# A minibinder against a Bacillota DNA-binding protein

The target was a DNA-binding protein from Bacillota, possibly a single domain of it.

Target sequence: MGITAITKETRRMSYDEVLESCGMMQLKCLAALVFVGLPLTANELAKKMANSGAIPYFDRNFVHPRLNELVEKGLVEVKGKRKCTVTGKTCAEYYLSDEGMKVILQLL

Starting binder: MSEEELQRVALRSLERLRRAAGNDPEEIERTYEEYAEVVRRYSKDPRKAPLAIELMPVMAGLAQ

A model of the two together, with the target as the first chain:
Amino acid sequence: MGITAITKETRRMSYDEVLESCGMMQLKCLAALVFVGLPLTANELAKKMANSGAIPYFDRNFVHPRLNELVEKGLVEVKGKRKCTVTGKTCAEYYLSDEGMKVILQLL
Amino acid sequence: MSEEELQRVALRSLERLRRAAGNDPEEIERTYEEYAEVVRRYSKDPRKAPLAIELMPVMAGLAQ
């Protein structure tokens, strides 16, 4: 359930708060999502980041915990479920919330 | 340069990377380097250039 994001919409994170509270891998996940421009499953994001060199090899565990952390911070949302192109299994797909979009564009 | 102007440059750089993706590795590299220089030269926050160095390559790598 990706409902934790709602509480962040009434309080915007400052640039300083993001730098102090977000790890570099969380920020790299936001950058990858904004570039791709559409929701991805954790395995799809991990595969794209591995193929691009952002993580050293394909492993969901580089990415999925970061997505959960970002959902808790209100920067990423679960947008629905669909069949993952990597595994063929139905699982959550993730994208930037409105606040997450504003945050990553400020960082770039 | 204002934060709003820097954001517009970032959005244009992202669009350039997307257009070059899979097709033009020299344009991808040029786009990344040009954006990093804009941030270094015009951002009033010294922390932003190190972030551009870490974050834009992720997007440039995805474009490759």
């Amino acid at each position: 359930m990706g409902i934790t994001a709602i509480t962040k919409e009434t309080r915007r994170m400052s640039y300083d708060e993001v730098l102090e509270s977000c790890g570099m891998m969380q920020l790299k996940c936001l950058a990858a999502l904004v570039f791709v421009g559409l929701p991805l499953t954790a395995n799809e994001l991990a595969k794209k980041m591995a193929n691009s060199g952002a993580i050293p090899y394909f492993d969901r565990n580089f990415v999925h915990p970061r997505l959960n952390e970002l959902v808790e911070k209100g920067l990423v949302e679960v947008k629905g479920k669909r069949k993952c192109t990597v595994t063929g299994k139905t699982c959550a797909e993730y994208y930037l919330s409105d606040e997450g979009m504003k945050v990553i564009l400020q960082l770039l | 340069m204002s934060e709003e102007e820097l954001q517009r440059v970032a959005l244009r750089s992202l669009e350039r990377l997307r257009r070059a993706a899979g097709n033009d590795p020299e344009e991808i590299e040029r786009t990344y380097e040009e954006y990093a220089e804009v941030v270094r030269r015009y951002s009033k926050d010294p922390r932003k250039a190190p972030l551009a160095i870490e974050l834009m390559p992720v997007m440039a790598g995805l474009a490759q």

All structures and binding outcomes here came from computational prediction, not measurement.

## Helix 3 and the target's C-terminus

Trial 1 made four binder mutations: p.Ser43Met, p.Lys48Arg, p.Met59Ile and p.Gly61Ala. Loop residue Ser43 had no lasting contact. On helix 3, Lys48 hydrogen-bonded to the target's Gln106 backbone, Met59 lay against target Ala31, Phe35 and Leu108, and Gly61 grazed target Ser52.

The result was far superior by the score, and all four were carried forward. Arg48 added a hydrogen bond to the target's Leu108 backbone and contact with its Leu107. Ile59 kept the same partners, Ala61 settled against target Ser52, and Met43 brushed target Leu108. A snugger fit may have helped, but no single mutation could be credited.

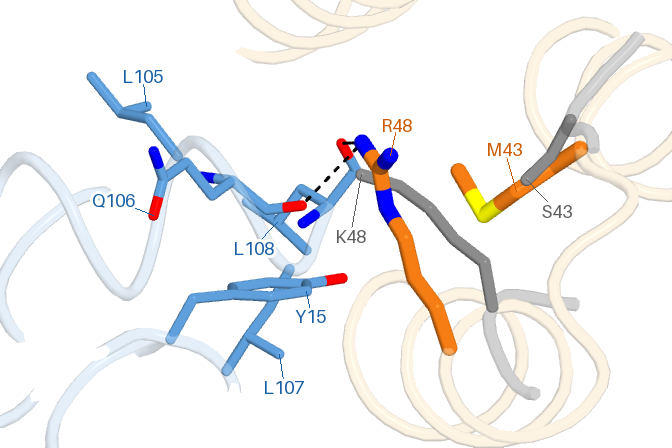
Mutations p.Lys48Arg and p.Ser43Met near target Tyr15 and Leu105 to Leu108, with old side chains gray, new ones orange and target residues blue. Dashes in these pictures mark polar contacts in a single prediction; the description keeps to bonds found in a majority of the models.

Trial 2 applied p.Ala52Ser to the best design so far, where this helix 3 alanine rested on target Leu108. The calculation strongly disfavored it. Serine only skimmed target Leu107 and Leu108, and binder Arg48 lost its hold on both. A hydroxyl probably suited these leucines poorly.

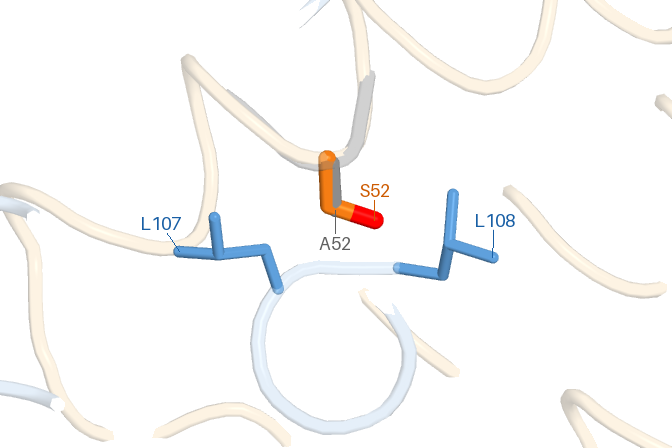
Mutation p.Ala52Ser beside target Leu107 and Leu108.

Trial 3 combined p.Leu51Ala, at a leucine touching target Leu27, with three reversions: p.Arg48Lys, p.Ile59Met and p.Ala61Gly. These residues had met the target's C-terminus, its Ala31, Phe35 and Leu108, and its Ser52, respectively. A much weaker binder was expected. Lys48 shifted to target Tyr15, Met59 kept its partners, and Ala51 and Gly61 made only faint contact. Lost nonpolar packing was a plausible cause.

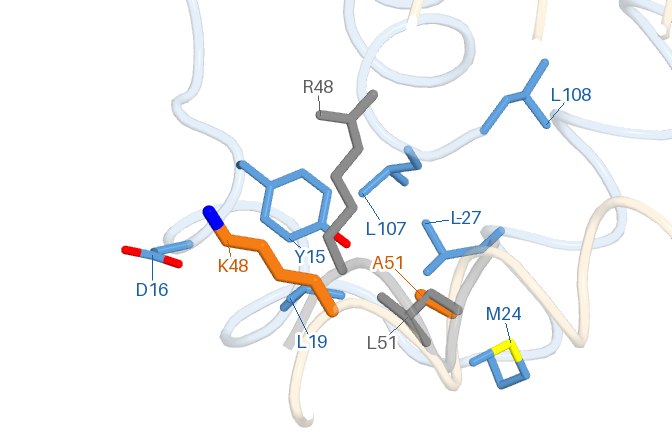
Mutations p.Arg48Lys and p.Leu51Ala with target Tyr15, Leu19, Met24, Leu27 and Leu107.

Trial 4, p.Met43Trp, enlarged the loop residue that brushed target Leu108. It was far inferior by the score. Tryptophan did press against that leucine, but binder Arg48 lost its contacts with target Leu107 and Leu108, and binder Arg47 its salt bridge to target Glu20. The bulky ring may have displaced its neighbors.

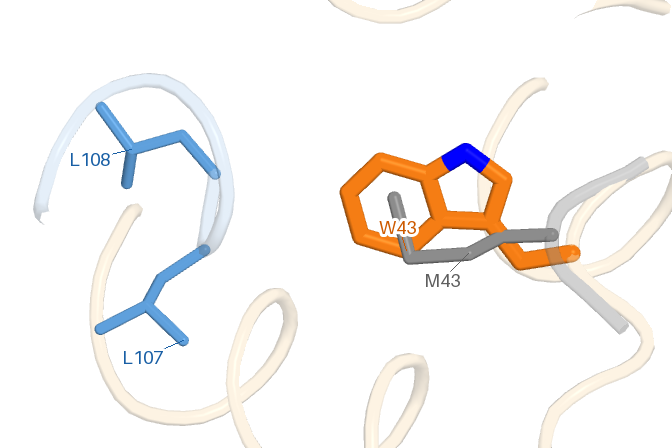
Mutation p.Met43Trp beside target Leu107 and Leu108.

## Around the target's Phe35 and Ser52

Trial 5 introduced p.Leu62Met near the end of helix 3, where leucine nestled among target Ala32, Phe35, Lys48 and Ser52. The calculation disfavored it. Methionine reached the same residues, so the contacts offered no explanation; perhaps its flexible chain was costlier to hold in place.

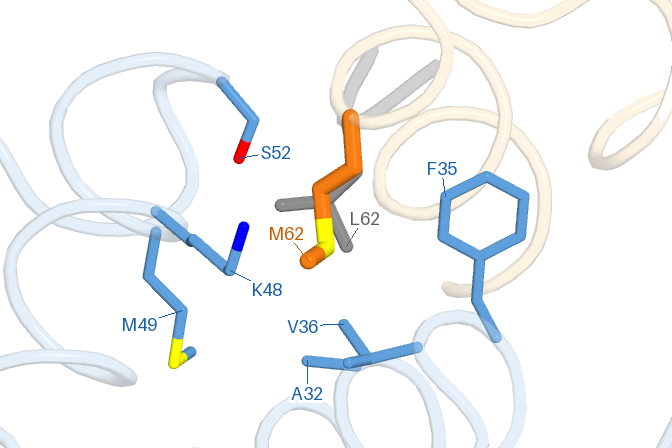
Mutation p.Leu62Met among target Ala32, Phe35, Lys48 and Ser52.

Trial 6 joined p.Ala52Ser, p.Val58Arg, p.Ala61Phe and p.Ala63Ser, at helix 3 residues touching target Leu108, Lys28, Ser52 and Phe35, respectively. This was expected to be a far weaker binder, and no reliable bound arrangement emerged. The serine at 52 had already been costly alone, and an arginine facing the target's lysine may have added repulsion.

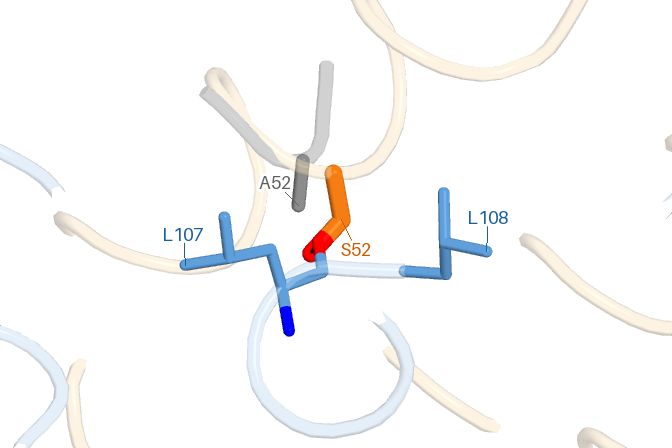
Mutation p.Ala52Ser with target Leu107 and Leu108.

Trial 7 made p.Leu14Ile, p.Glu29Arg, p.Arg48Lys and p.Ala61Gly. Helix 1's Leu14 leaned on target Val34 and Phe35, helix 2's Glu29 had no lasting partner, Arg48 held the target's C-terminus, and Ala61 met target Ser52. By the score, the variant was inferior. Ile14 kept its partners and Arg29 found none. Lys48 lacked the hydrogen bond to target Leu108, and Gly61 hardly reached target Ser52; either loss could have contributed.

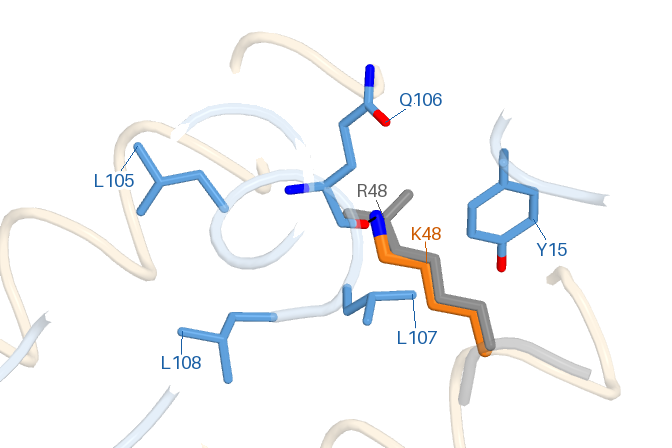
Mutation p.Arg48Lys near target Tyr15 and Leu105 to Leu108.

Trial 8 tested p.Leu6Asp and p.Leu17Tyr on helix 1 with p.Leu51Ile and p.Ala61Leu on helix 3. Leu6 had grazed target Leu108, while the others contacted target Phe35, Leu27 and Ser52, in that order. The set was heavily disfavored, and the binder could not be placed with confidence. Added charge or bulk might have been responsible.

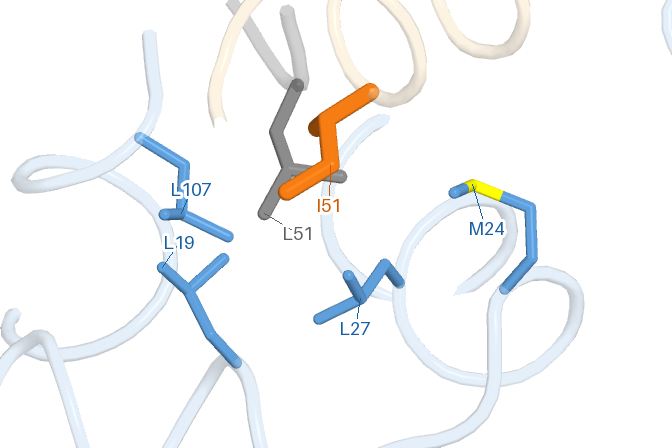
Mutation p.Leu51Ile among target Leu19, Met24, Leu27 and Leu107.

Trial 9 made only p.Leu17Asn, at a leucine lying against target Phe35. A far weaker binder was expected, with no dependable binding mode. A polar amide was probably a poor substitute for a hydrocarbon side chain beside that aromatic ring.

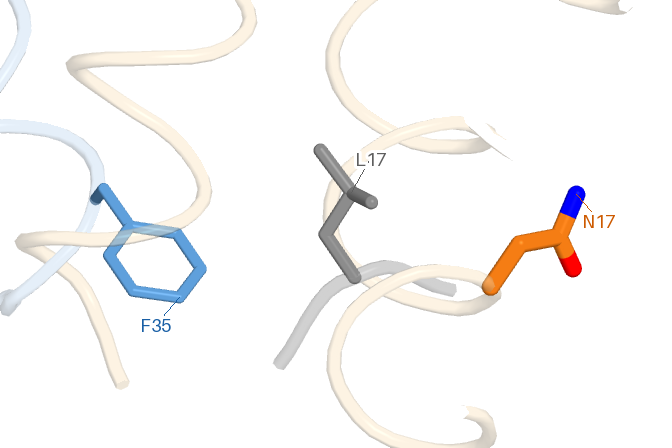
Mutation p.Leu17Asn near target Phe35, with the variant overlaid on the earlier design's pose.

## The first half of helix 3

Trial 10, p.Pro50Ala, replaced a proline with no lasting target contact. It was superior by the score and joined the best design so far. Alanine made no lasting contact either, but binder Leu51 gained target Met24, and binder Arg48 moved from the target's C-terminus to its Tyr15. Alanine supplies the backbone NH that proline lacks, which may have steadied the helix.

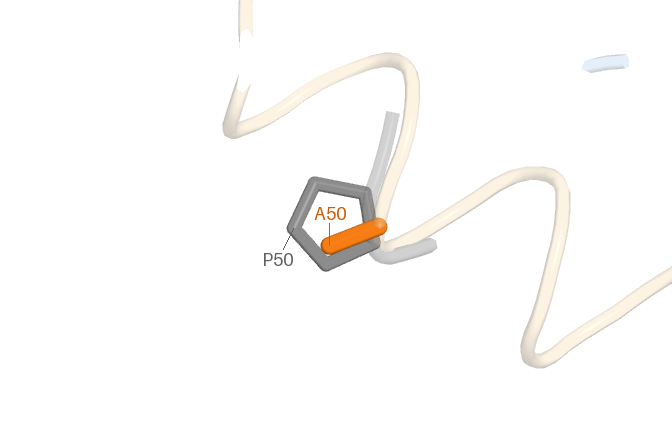
Mutation p.Pro50Ala, with no target residue close enough to be drawn.

Trial 11 revisited p.Ala52Ser in this new setting, where the alanine only grazed target Leu107. The calculation disfavored it. Serine touched target Leu108 and hydrogen-bonded to its backbone, but binder Ala10 and Leu55 lost contact with target Leu108 and Leu107, respectively. The new bond apparently did not repay the disturbed packing.

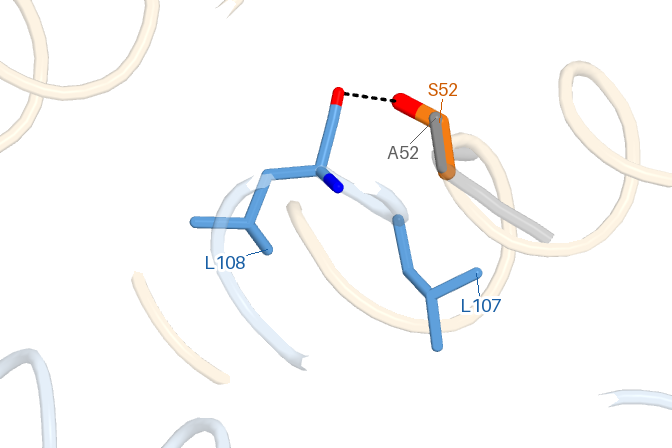
Mutation p.Ala52Ser next to target Leu107 and Leu108.

Trial 12 changed the same lightly touching alanine with p.Ala52Val. The variant was expected to be a weaker binder. Valine reached target Leu108, while binder Arg47 lost a salt bridge to target Asp16 and binder Leu51 lost target Leu107. Serine and valine are both larger than alanine and less suited to helices, so size or helix preference may have mattered beyond polarity.

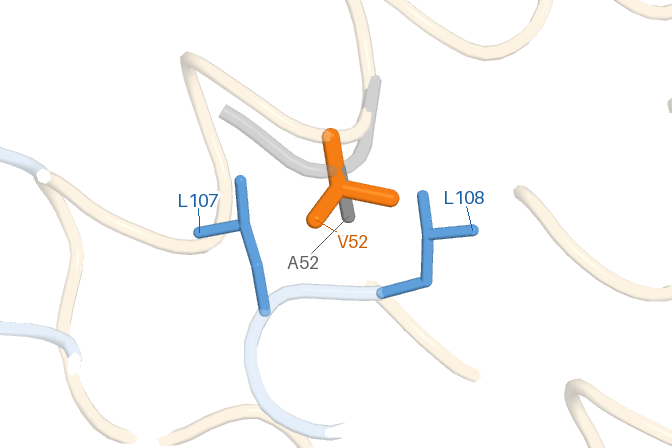
Mutation p.Ala52Val next to target Leu107 and Leu108.

Trial 13 combined p.Leu6Ile, p.Arg48Met, p.Leu55Phe and p.Ala61Leu. Leu6 skimmed target Leu108, Arg48 engaged target Tyr15, Leu55 sat among target Leu27, Lys28 and Leu107, and Ala61 met target Ser52. The variant was far inferior by the score and yielded no trustworthy complex. Crowding at binder positions 55 or 61 was one possible cause.

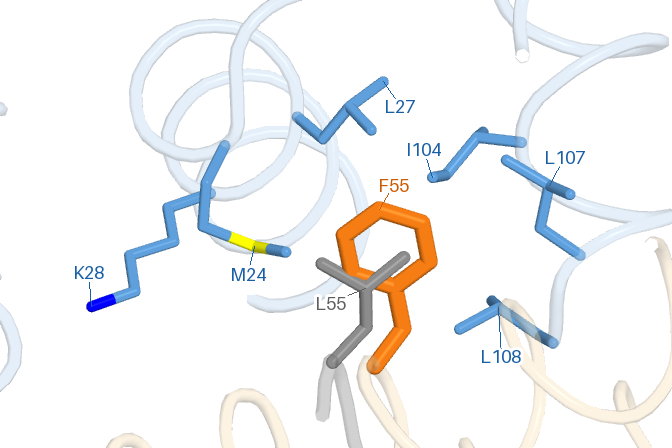
Mutation p.Leu55Phe among target Met24, Leu27, Lys28, Ile104, Leu107 and Leu108.

## Helix 1 and the target's backbone

Trial 14 introduced p.Arg18Tyr. This arginine hydrogen-bonded to the backbone of target Val34 and Phe35 and lay along the latter's side chain. The calculation strongly disfavored the mutation, leaving the binder's placement uncertain. Tyrosine probably could not replace a guanidinium group that donates hydrogen bonds to adjacent carbonyls.

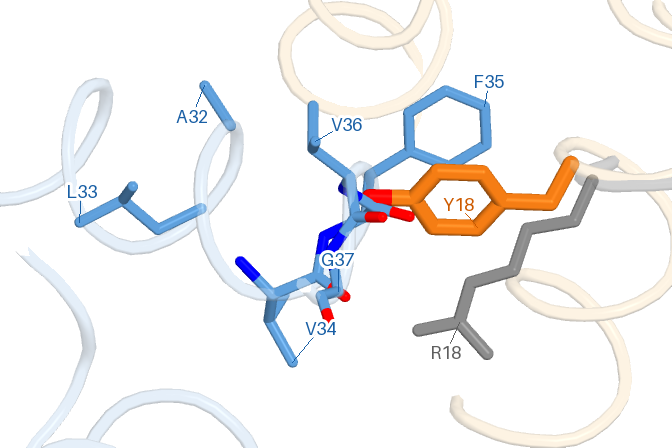
Mutation p.Arg18Tyr near target Val34 and Phe35, with the variant overlaid on the earlier design's pose.

## Helix 3 and the target's Lys28

Trial 15, p.Pro57Gly, altered a mid-helix residue with no lasting target contact. A stronger binder was expected, and the mutation was kept. Glycine also stayed clear of the target, but binder Ala52 gained target Leu108, Leu55 gained target Ala31, and Glu54 formed a salt bridge with target Lys28. Binder Arg47 lost its bridge to target Asp16. Since glycine itself favors helices poorly, relief of a proline-imposed distortion seemed the likelier reason.

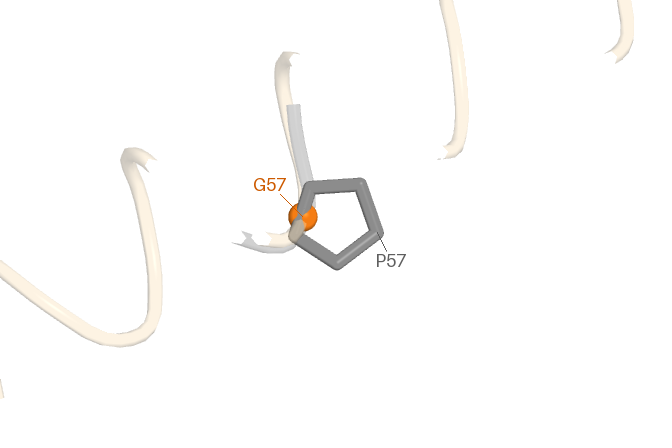
Mutation p.Pro57Gly, with no target residue near enough to be drawn.

Trial 16 made p.Arg48Trp, p.Ala52Val, p.Glu54Asp and p.Ala63Tyr. Arg48 had touched target Tyr15, Ala52 target Leu108, Glu54 target Met24 and Lys28, and Ala63 target Phe35. The combination was far inferior by the score. Trp48 spread over target Arg12 to Tyr15, Val18 and Leu107, and Val52 and Tyr63 stayed in contact. However, Asp54 had no lasting partner, and binder Leu14 and Leu17 left target Phe35. The new surface apparently came at the expense of more useful contacts.

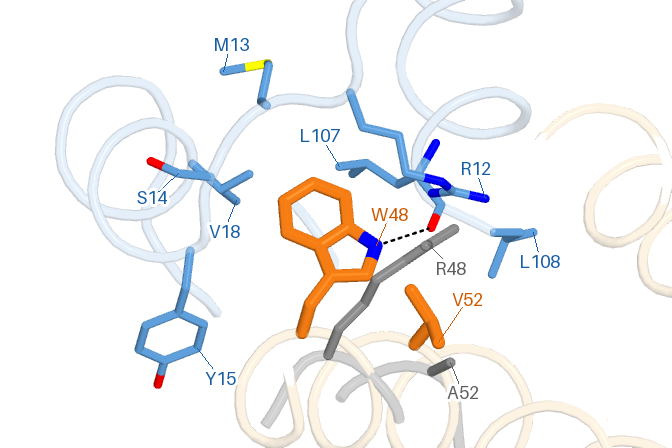
Mutations p.Arg48Trp and p.Ala52Val with target Arg12 to Tyr15, Val18, Leu107 and Leu108.

Trial 17 grouped p.Leu51Lys, p.Ala52Val, p.Glu54Asp and p.Ile59Phe. Leu51 had covered target Met24 and Leu27, Ala52 met target Leu108, Glu54 paired with target Lys28, and Ile59 touched target Ala31 and Phe35. The calculation weighed heavily against them. Lys51 moved to target Leu19, and Asp54, perhaps too short, made no salt bridge. Val52 and Phe59 reached additional residues, but binder Leu14 and Leu17 lost contacts, possibly through crowding.

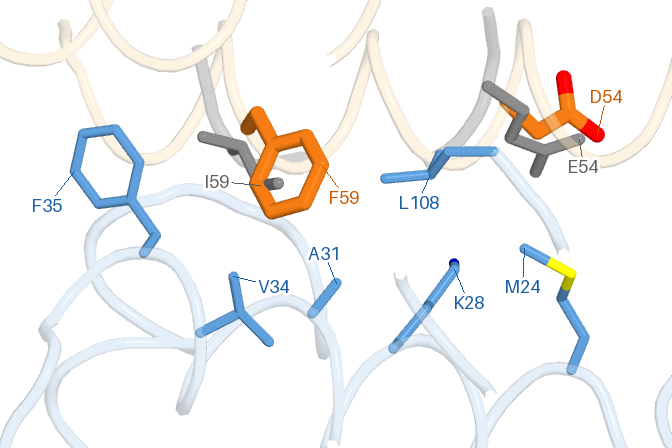
Mutations p.Ile59Phe and p.Glu54Asp with target Met24, Lys28, Ala31, Val34, Phe35 and Leu108.

Trial 18 applied p.Val58Gln to a valine resting on target Lys28. The score was essentially unchanged, and valine was retained. Glutamine touched target Lys28 and Ala54, while binder Glu54 lost its salt bridge and binder Leu14 and Leu55 lost some packing. Gains and losses may have balanced.

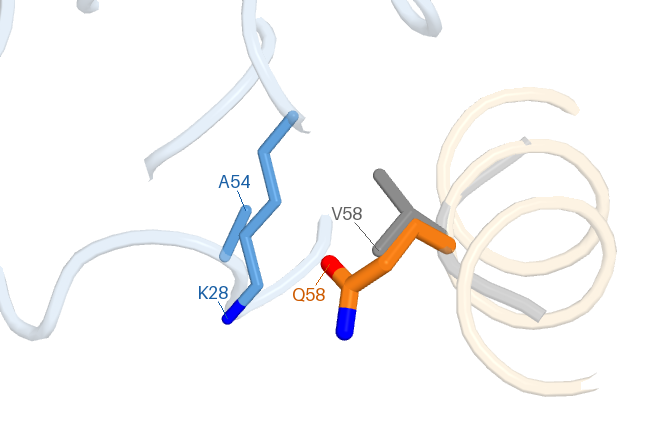
Mutation p.Val58Gln with target Lys28 and Ala54.

## The interface as a whole

The overall best design came from trial 15 and carried p.Ser43Met, p.Lys48Arg, p.Pro50Ala, p.Pro57Gly, p.Met59Ile and p.Gly61Ala. It was far superior to the start by the score, with a confidently predicted interface.

Final binder: MSEEELQRVALRSLERLRRAAGNDPEEIERTYEEYAEVVRRYMKDPRRAALAIELMGVIAALAQ

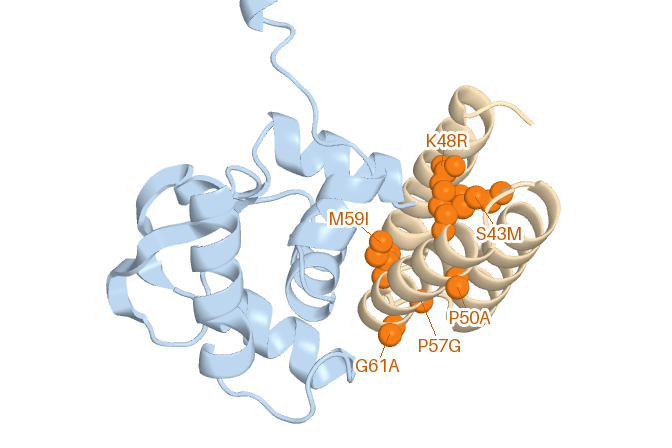
The final complex, with the target pale blue, the binder pale orange and side chains that differ from the start as orange spheres.

The predictions favored a mostly nonpolar cradle for the target's Phe35, formed by binder Leu14, Leu17, Ile59, Leu62 and Ala63, with Arg18 bonding to the adjacent target backbone. Single mutations supported leucine at 17 and 62 and arginine at 18.

They also favored alanine at binder position 52, beside the target's terminal leucines. Binder Leu51 and Leu55 covered the patch around target Leu27, Glu54 reached target Lys28, and Arg48 lay on target Tyr15, although these were tested only in groups. Position 58 tolerated glutamine as well as valine.

The predictions argued against proline at binder positions 50 and 57, serine or valine at 52, and tryptophan at 43. They favored a well-seated helix 3 with closely fitting side chains over extra contacts gained through bulk.